# Antibody Fv variants against a carboxymuconolactone decarboxylase-like protein

The target is a carboxymuconolactone decarboxylase-like domain-containing protein from Actinomycetes.

Target sequence: MSDRFPLLRPDSLDPEQRSLYKDITAPPRANGPFRILHDDGTLAGPFNALLHAPAIGNAVQQLGAALRFRGTLQDRTRELAICAVAAALDAEYEWYAHSRVARNVGVTDAELDQVRSGAVPPSATECESAALLLTRELIAEAGVSGRIYAQALEQLGHQGITELTVLVGYYRTLAGLLAVADVAVPAEPSALSSGTTER

Starting Fv, numbered sequentially along each chain: VH: EVKLVESEGGLVQPGSSMKFSCTASGFIFSYHYMAWVRQVPGKGLEWVANIGSSGGSIDYLDSLKSRFIISRDNAKNILYLQMSSLKSEDTATYYCARVNYLGRLDYWGQGTTLTVSS VL: DIVMTQSQKFMSTSVGDRVSVTCKASQNLGFYVAWYQQKPGQSPKALIYSASTRASGVPDRFTGSGSGTDFTLTINNVQSEDLAYFCQQVLTGQLTFGGGTKLEIK

Folding the sequences together gives this model.
């Protein structure tokens, strides 16, 4: 385990850090399907790194909250796209977190397998398919083809395209923070994927 | 550090069976597709099979699907290849590989050699 | 089945040269191609994915290009090692390889 970014204790935060800490830990994030706090009150995942730069961290936190809680993408569509970004970047912490969120909104283990491989699940809606295909081209950074754009426009509209595009960039940023801080995935991740649930 | 370690190879007679295992460490095994790839001495790479992270979503090279079975044990972090009715043309080095997004094989084991000879 | 053809099995070259390894697909793959390097006696290593994106840690002397059915790996400043290069289609779940191209360093 790396000690690259010391975990900042709640009782040692300056006023700017404390304001950010309160915003990060407020509902609905506080009530999510994975822990954002360790037992001692320090922040889990990428959030501790944000406390080390609270002015920038505040902007990042607000963007994340907007994307997750105030956007127009349907819950399944958003989480499938986030899982696709995590798969493409080999971001195991993001996969851990968002595969759990995805299951809570009805994504199956079979669908997660398909997304992990870069495929569009056969069970995906037209909207979900358009989002996953656009996400694939955004990750590839080789431009967005006219065909994929037209499908995304029909299914997501300009608002959905903008939200999805920003969401892809946001999760690339979080993957970078997790990598630079060498953040470990919480204990017992293997209990969620025994291989018996595909039957 | 990502590591993939195949079990020892061997010399077997035609018609025999053999099972390779691959032990994974340094990453969360149950999050990843896994593959077997083989290489005949002096020849190119031949993809053998894939298996999805949960053990479903299995694909085989068509010519091998009647004789080869890929499987995994996520509790033990082990990938398997069961090979039956072995032929001399199955003589190859067999690689365990981790499959990333869109099929990229980003980490490979050291390889293990199967020799099928009378 | 998608067939990946590397028409040149061997290419003679010298240290410092620029070489291009080609790969042709039997159907349109878009950009869904990966490239691998293998040194003698070693496991393959990923070089390029999505036709043109370098894998982590791969030096910029390796460049991938092409789309559709025709793909090229360009190697600048060839090094003294005897190396093989393979393309792979990744459009489908059957991750088939090209036959490989081996550089013979003079």

Every structure and binding outcome described here is a computational prediction, not a measurement.

## The heavy-chain loops and VL Y32

What happens when VH H32Y in CDR-H1 is paired with VH G56A in CDR-H2? H32 hydrogen-bonds to target E92 and R116, while G56 only grazes target D113. The pair is predicted to be beneficial and becomes the template, the design on which further swaps are made. Y32 hydrogen-bonds to target D90 and E92 and packs against both and R116. A56 rests on target A110 and bonds to D113 through its backbone. Either swap could account for the gain.

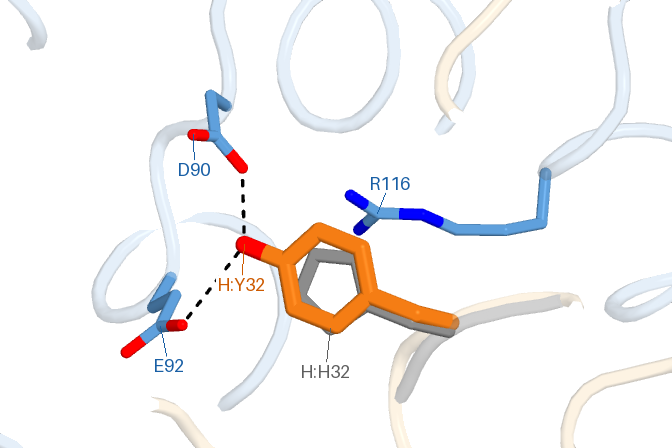
VH H32Y beside target D90, E92 and R116, with the old side chain gray, the new one orange and target residues blue. Each close-up shows one of several predicted models, with close polar atoms joined by dashes; only those that persist from model to model count as bonds in the text.

How does VH S57Y fare, replacing a CDR-H2 serine that hydrogen-bonds to target Q114? Predicted affinity decreases sharply. The tyrosine packs on target D113 and Q114 and makes a backbone bond to D113, but the Q114 bond disappears, as does the one from VH Y32 to target D90. A ring may be too bulky this close to the helix.

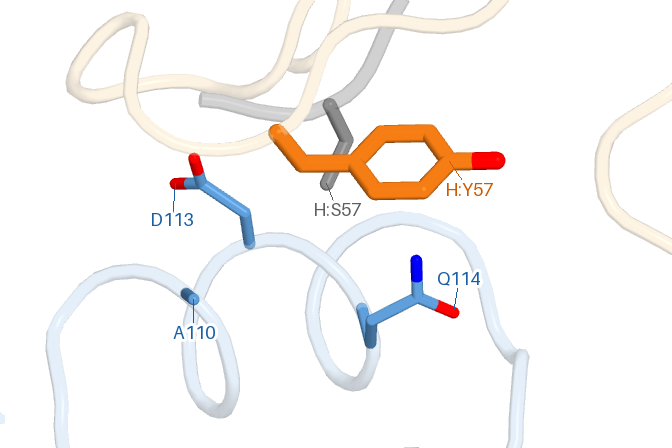
VH S57Y with target A110, D113 and Q114.

What about VL Y32Q in CDR-L1, where tyrosine both hydrogen-bonds to target R136 and lies against it? The predicted effect is negative. Glutamine hardly reaches R136, and probably cannot replace the flat surface that a ring offers an arginine.

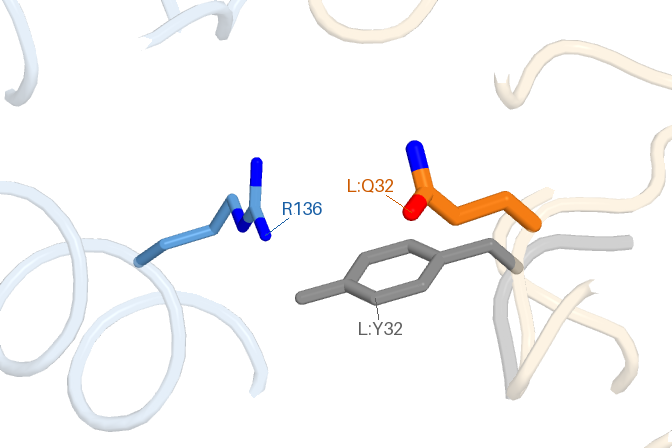
VL Y32Q with target R136.

Another tyrosine, in CDR-H1, packs on target D113 and S117, so what does VH Y33N do? Predicted affinity increases, and this variant becomes the template. N33 hydrogen-bonds to the backbone of target D113 and packs on R116. VH S54 and A56 now touch target D109, and VH S57 gains a backbone bond to D113, although the bonds from S57 to target Q114 and from VH Y32 to target D90 are lost. The smaller residue may let CDR-H2 settle closer to the helix.

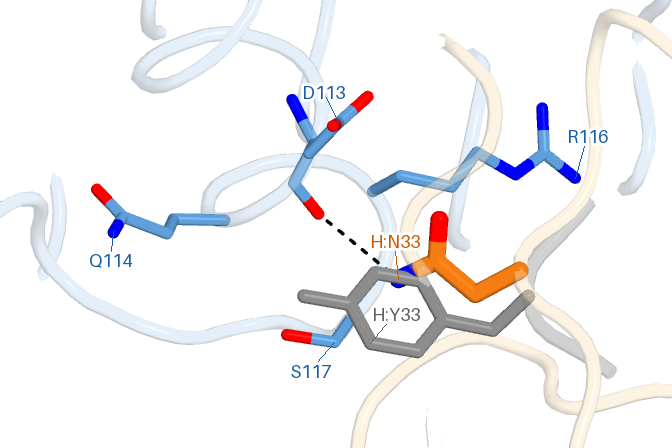
VH Y33N with target D113, Q114, R116 and S117.

What follows from VH R104L, at a CDR-H3 arginine that only brushes target D90? The variant is predicted to be strongly deleterious. Leucine makes no lasting target contact. VH Y32 regains its bond to D90, but VH N100 loses its own, and VH Y101 slips off target A84 and I139. The arginine may support the loop's shape or supply useful charge near D90.

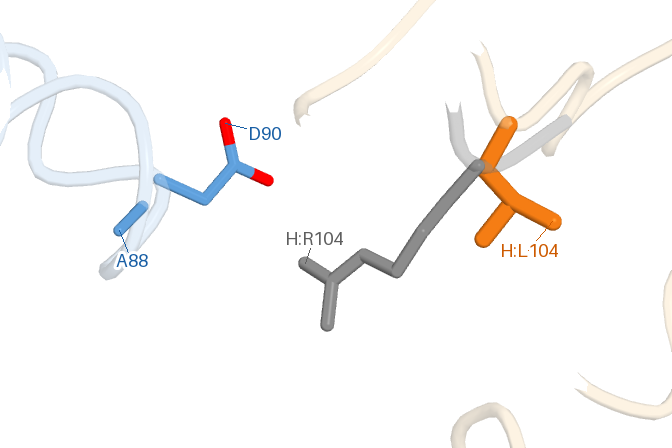
VH R104L with target A88 and D90.

## CDR-H1 and its neighbours

What if VH Y31A and VH N33D come together? Y31 packs on target E92, W95 and Y96 and makes a backbone bond to R116, while N33 holds the target D113 backbone and touches R116. The variant scores far below the template in the predictions. No reliable pose emerges, so there are no new contacts to read. Lost packing and an acid placed near D113 are both plausible causes.

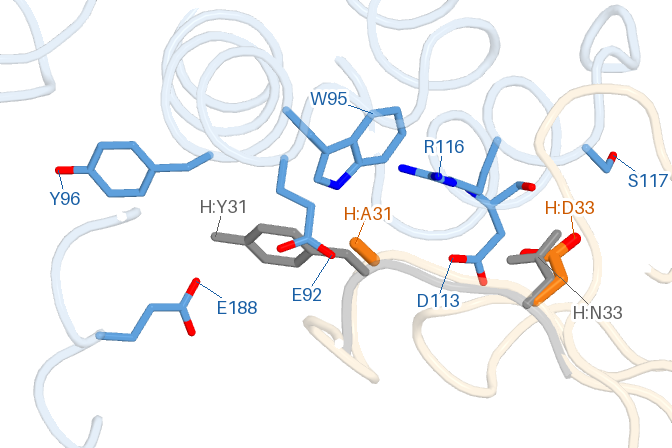
VH Y31A and N33D laid onto the template's pose, with target E92, W95, Y96, D113, R116, S117 and E188.

How does the same tyrosine respond to VH Y31Q, combined with VH G103F at a CDR-H3 glycine that skims target S117? This pair is predicted to be advantageous and is adopted as the template. Q31 gives up target Y96 but keeps the other contacts and adds a hydrogen bond to the E92 backbone. F103 packs on target S117 and A119 and bonds to S117 backbone to backbone, while VH N100 gains a bond to target R116. Both new residues make plausible contributions, and neither can be credited alone.

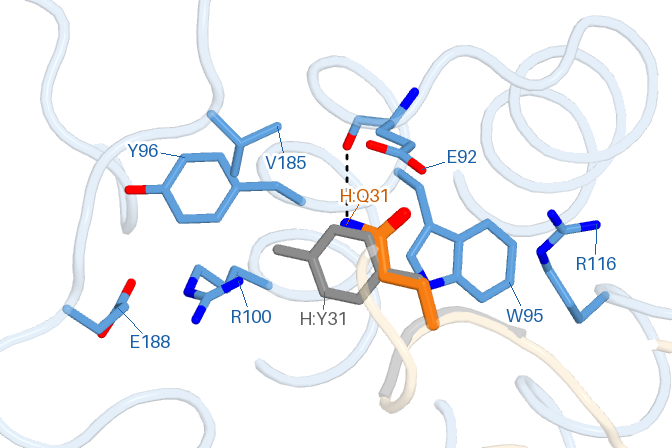
VH Y31Q with target E92, W95, Y96, R100, R116, V185 and E188.

What does VH S30G do at a CDR-H1 position with no steady target contact? It is predicted to be neutral, and the template stays. Glycine makes no contact either, so the serine side chain seems to contribute little.

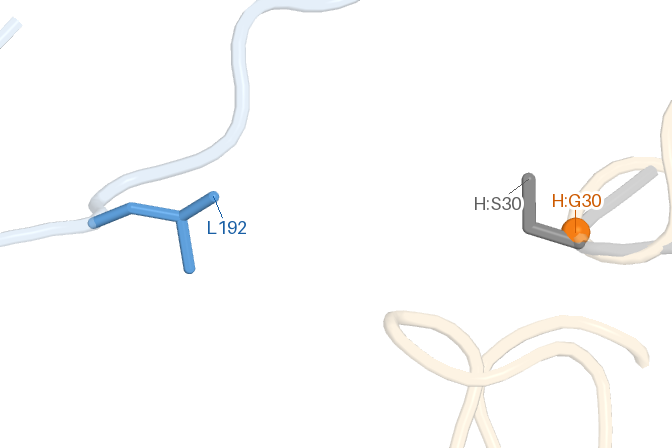
VH S30G with target L192.

And if that serine takes VH S30Y, alongside VH G52K at a CDR-H2 glycine that just reaches target D113? The predicted effect is strongly negative. Y30 merely grazes target P189, while K52 packs on D113 and S117. VH N33 loses target R116, VH S53 loses its backbone bond to D113, and VH S54 leaves target D109. Crowding by the lysine is a reasonable guess, though the tyrosine may share the blame.

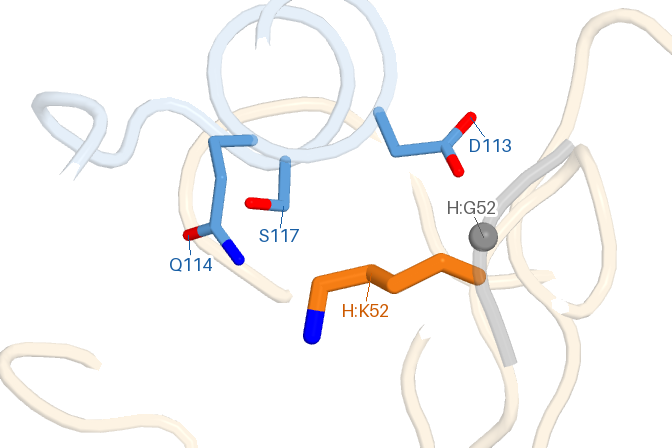
VH G52K with target D113, Q114 and S117.

## Contacts with target R136 and D113

What comes of VH Y101Q, at a CDR-H3 tyrosine that lies against target A84, A87, A88, G118 and R136? Predicted affinity decreases steeply, and the complex cannot be placed with confidence. Alanines and glycine present a shallow, largely nonpolar surface, which a broad ring probably covers better than a flexible amide.

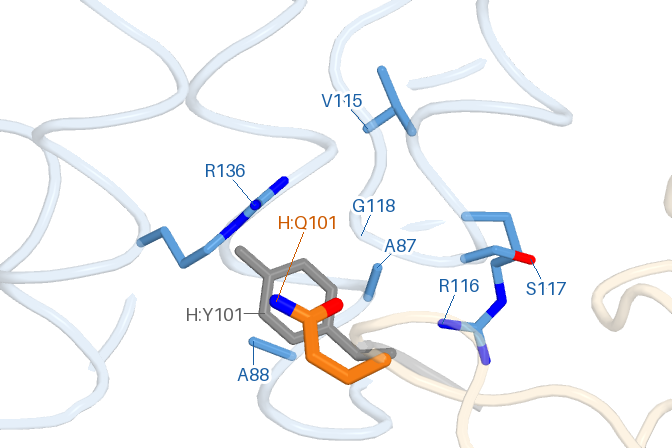
VH Y101Q with target A87, A88, V115, R116, S117, G118 and R136.

How does VH N33D behave with VL Y32A, given that the asparagine bonds to the target D113 backbone and the tyrosine to target R136? The combination is predicted to be severely damaging. D33 hydrogen-bonds to target S117 but puts its negative charge beside D113. A32 has no steady contact, and VH Y101 loses target A84 and R136. Repulsion and a weakened hold on R136 both fit the earlier variants at these positions.

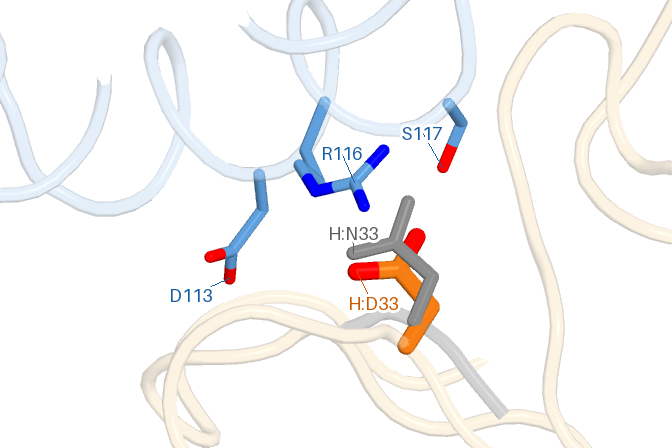
VH N33D with target D113, R116 and S117.

## CDR-H2 and VH position 30

What results when VH S30G, at the noncontacting serine, accompanies VH S57K? In the present template, S57 bonds to the target A110 backbone, and both packs on D113 and bonds to it through its own backbone. The variant is predicted to be deleterious. G30 still touches nothing, while K57 keeps D113 and packs on target Q114 but loses the A110 bond. Because S30G alone is neutral, the lysine is the likely cause, again suggesting that a small residue fits best.

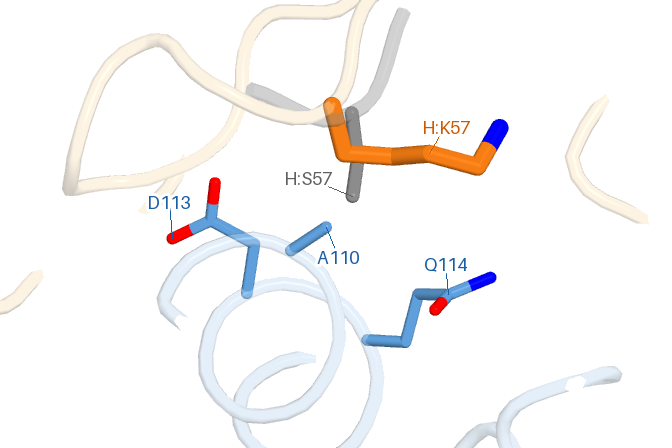
VH S57K with target A110, D113 and Q114.

What about VH S30T at that same free position, together with VH S53K, where serine holds target D113 through both side chain and backbone? Predicted affinity decreases greatly. The pose shifts, leaving K53 in faint contact with target N104 and T30 without a partner. VH A56, S57 and N100 lose contacts with target D109, A110 and D90, respectively. Losing the grip on D113 may be responsible, but the swaps are not separated.

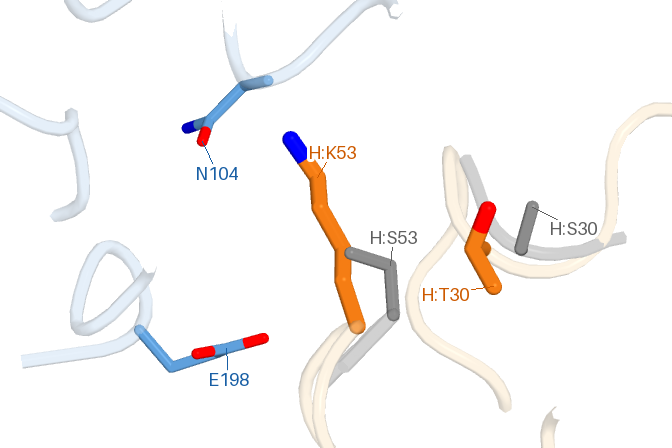
VH S53K and S30T, with the template laid onto the new pose, beside target N104 and E198.

How does VH S53R alone compare, replacing the same D113-bonded serine? It is predicted to be tolerated, with no clear gain, and is not carried forward. Arginine keeps the backbone bond to target D113, forms salt bridges with D109 and D113, bonds to the D109 backbone and packs on W95 and L112. It also approaches the positive target R103, which, along with the cost of ordering a long side chain, may offset those gains. Neither length nor positive charge is therefore ruled out here.

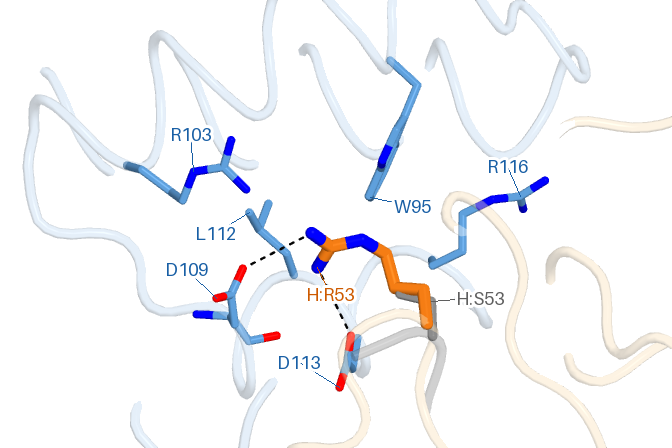
VH S53R with target W95, R103, D109, L112, D113 and R116.

## CDR-H3 and the surrounding positions

What happens with VH S57R plus VH N100D? The serine contacts target A110 and D113, and the CDR-H3 asparagine hydrogen-bonds to target D90 and R116. The pair is predicted to be highly deleterious and yields no trustworthy pose. Bulk at 57 and an acid facing D90 could each be at fault.

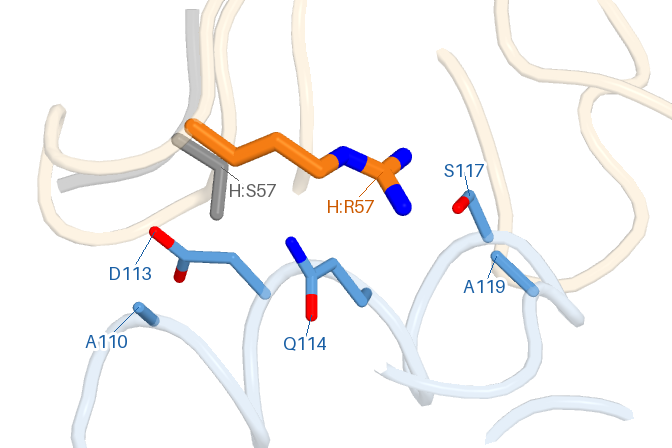
VH S57R laid onto the template's pose, with target A110, D113, Q114, S117 and A119.

Where does VH S30A land, at the serine that lacks a steady partner? Predicted affinity is essentially unchanged, and the template is kept. Alanine also stays clear of the target, which probably explains why it behaves like glycine.

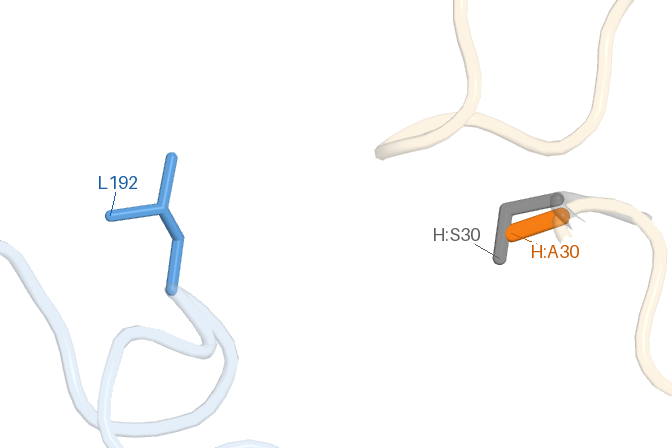
VH S30A with target L192.

What if VH Y101Q, at the ring spanning the target's alanine patch and R136, is joined by VH D106Y, at a CDR-H3 aspartate close to the like-charged target D90? The predicted effect is heavily negative. Q101 bonds to the target A88 backbone but packs only on A88 and G118, and Y106 finds no steady contact. VH R98 gains a salt bridge to D90, yet VH N100, L102 and F103 lose contacts with target R116, R136 and S117, respectively. Y101Q is damaging by itself, so the effect of D106Y remains unknown.

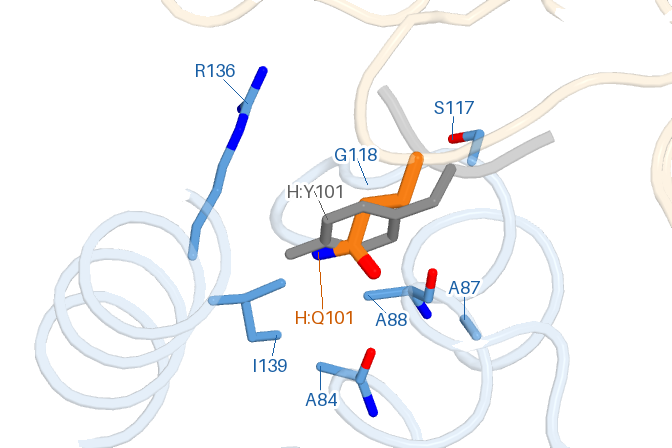
VH Y101Q with target A84, A87, A88, S117, G118, R136 and I139.

## What the target favors

The best design carries VH Y31Q, H32Y, Y33N, G56A and G103F. It has a confidently modelled interface and is predicted to score far above the starting Fv.

Its sequence is: VH: EVKLVESEGGLVQPGSSMKFSCTASGFIFSQYNMAWVRQVPGKGLEWVANIGSSGASIDYLDSLKSRFIISRDNAKNILYLQMSSLKSEDTATYYCARVNYLFRLDYWGQGTTLTVSS VL: DIVMTQSQKFMSTSVGDRVSVTCKASQNLGFYVAWYQQKPGQSPKALIYSASTRASGVPDRFTGSGSGTDFTLTINNVQSEDLAYFCQQVLTGQLTFGGGTKLEIK

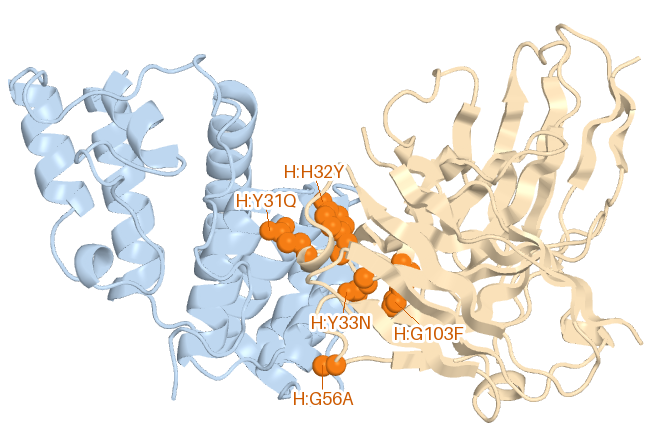
The whole final complex, with the target pale blue, the binder pale orange and side chains that differ from the start as orange spheres.

Along the target helix from D109 to S117, the predictions favor compact residues that hydrogen-bond or pack closely: VH N33, S53, S54, A56 and S57, all contacting D113. Arginine is an equal alternative at VH 53, and VH 30 accepts serine, glycine or alanine.

Around target D90, E92 and R116, they favor uncharged hydrogen-bonding side chains, as in VH Q31, Y32 and N100, with VH R104 retained despite its slight contact. Aromatic rings suit VH 101 over the target's alanine patch and VL 32 at target R136. VH F103 packs on target S117 and A119, although its benefit is seen only together with Y31Q.

The predictions argue against removing the rings at VH 101 or VL 32, placing large side chains at VH 57, or putting leucine at VH 104. More tentatively, since these swaps appear only in pairs, they disfavor lysine at VH 52 or 53, alanine at VH 31, and aspartate at VH 33 or 100, where it would face the target's own acids.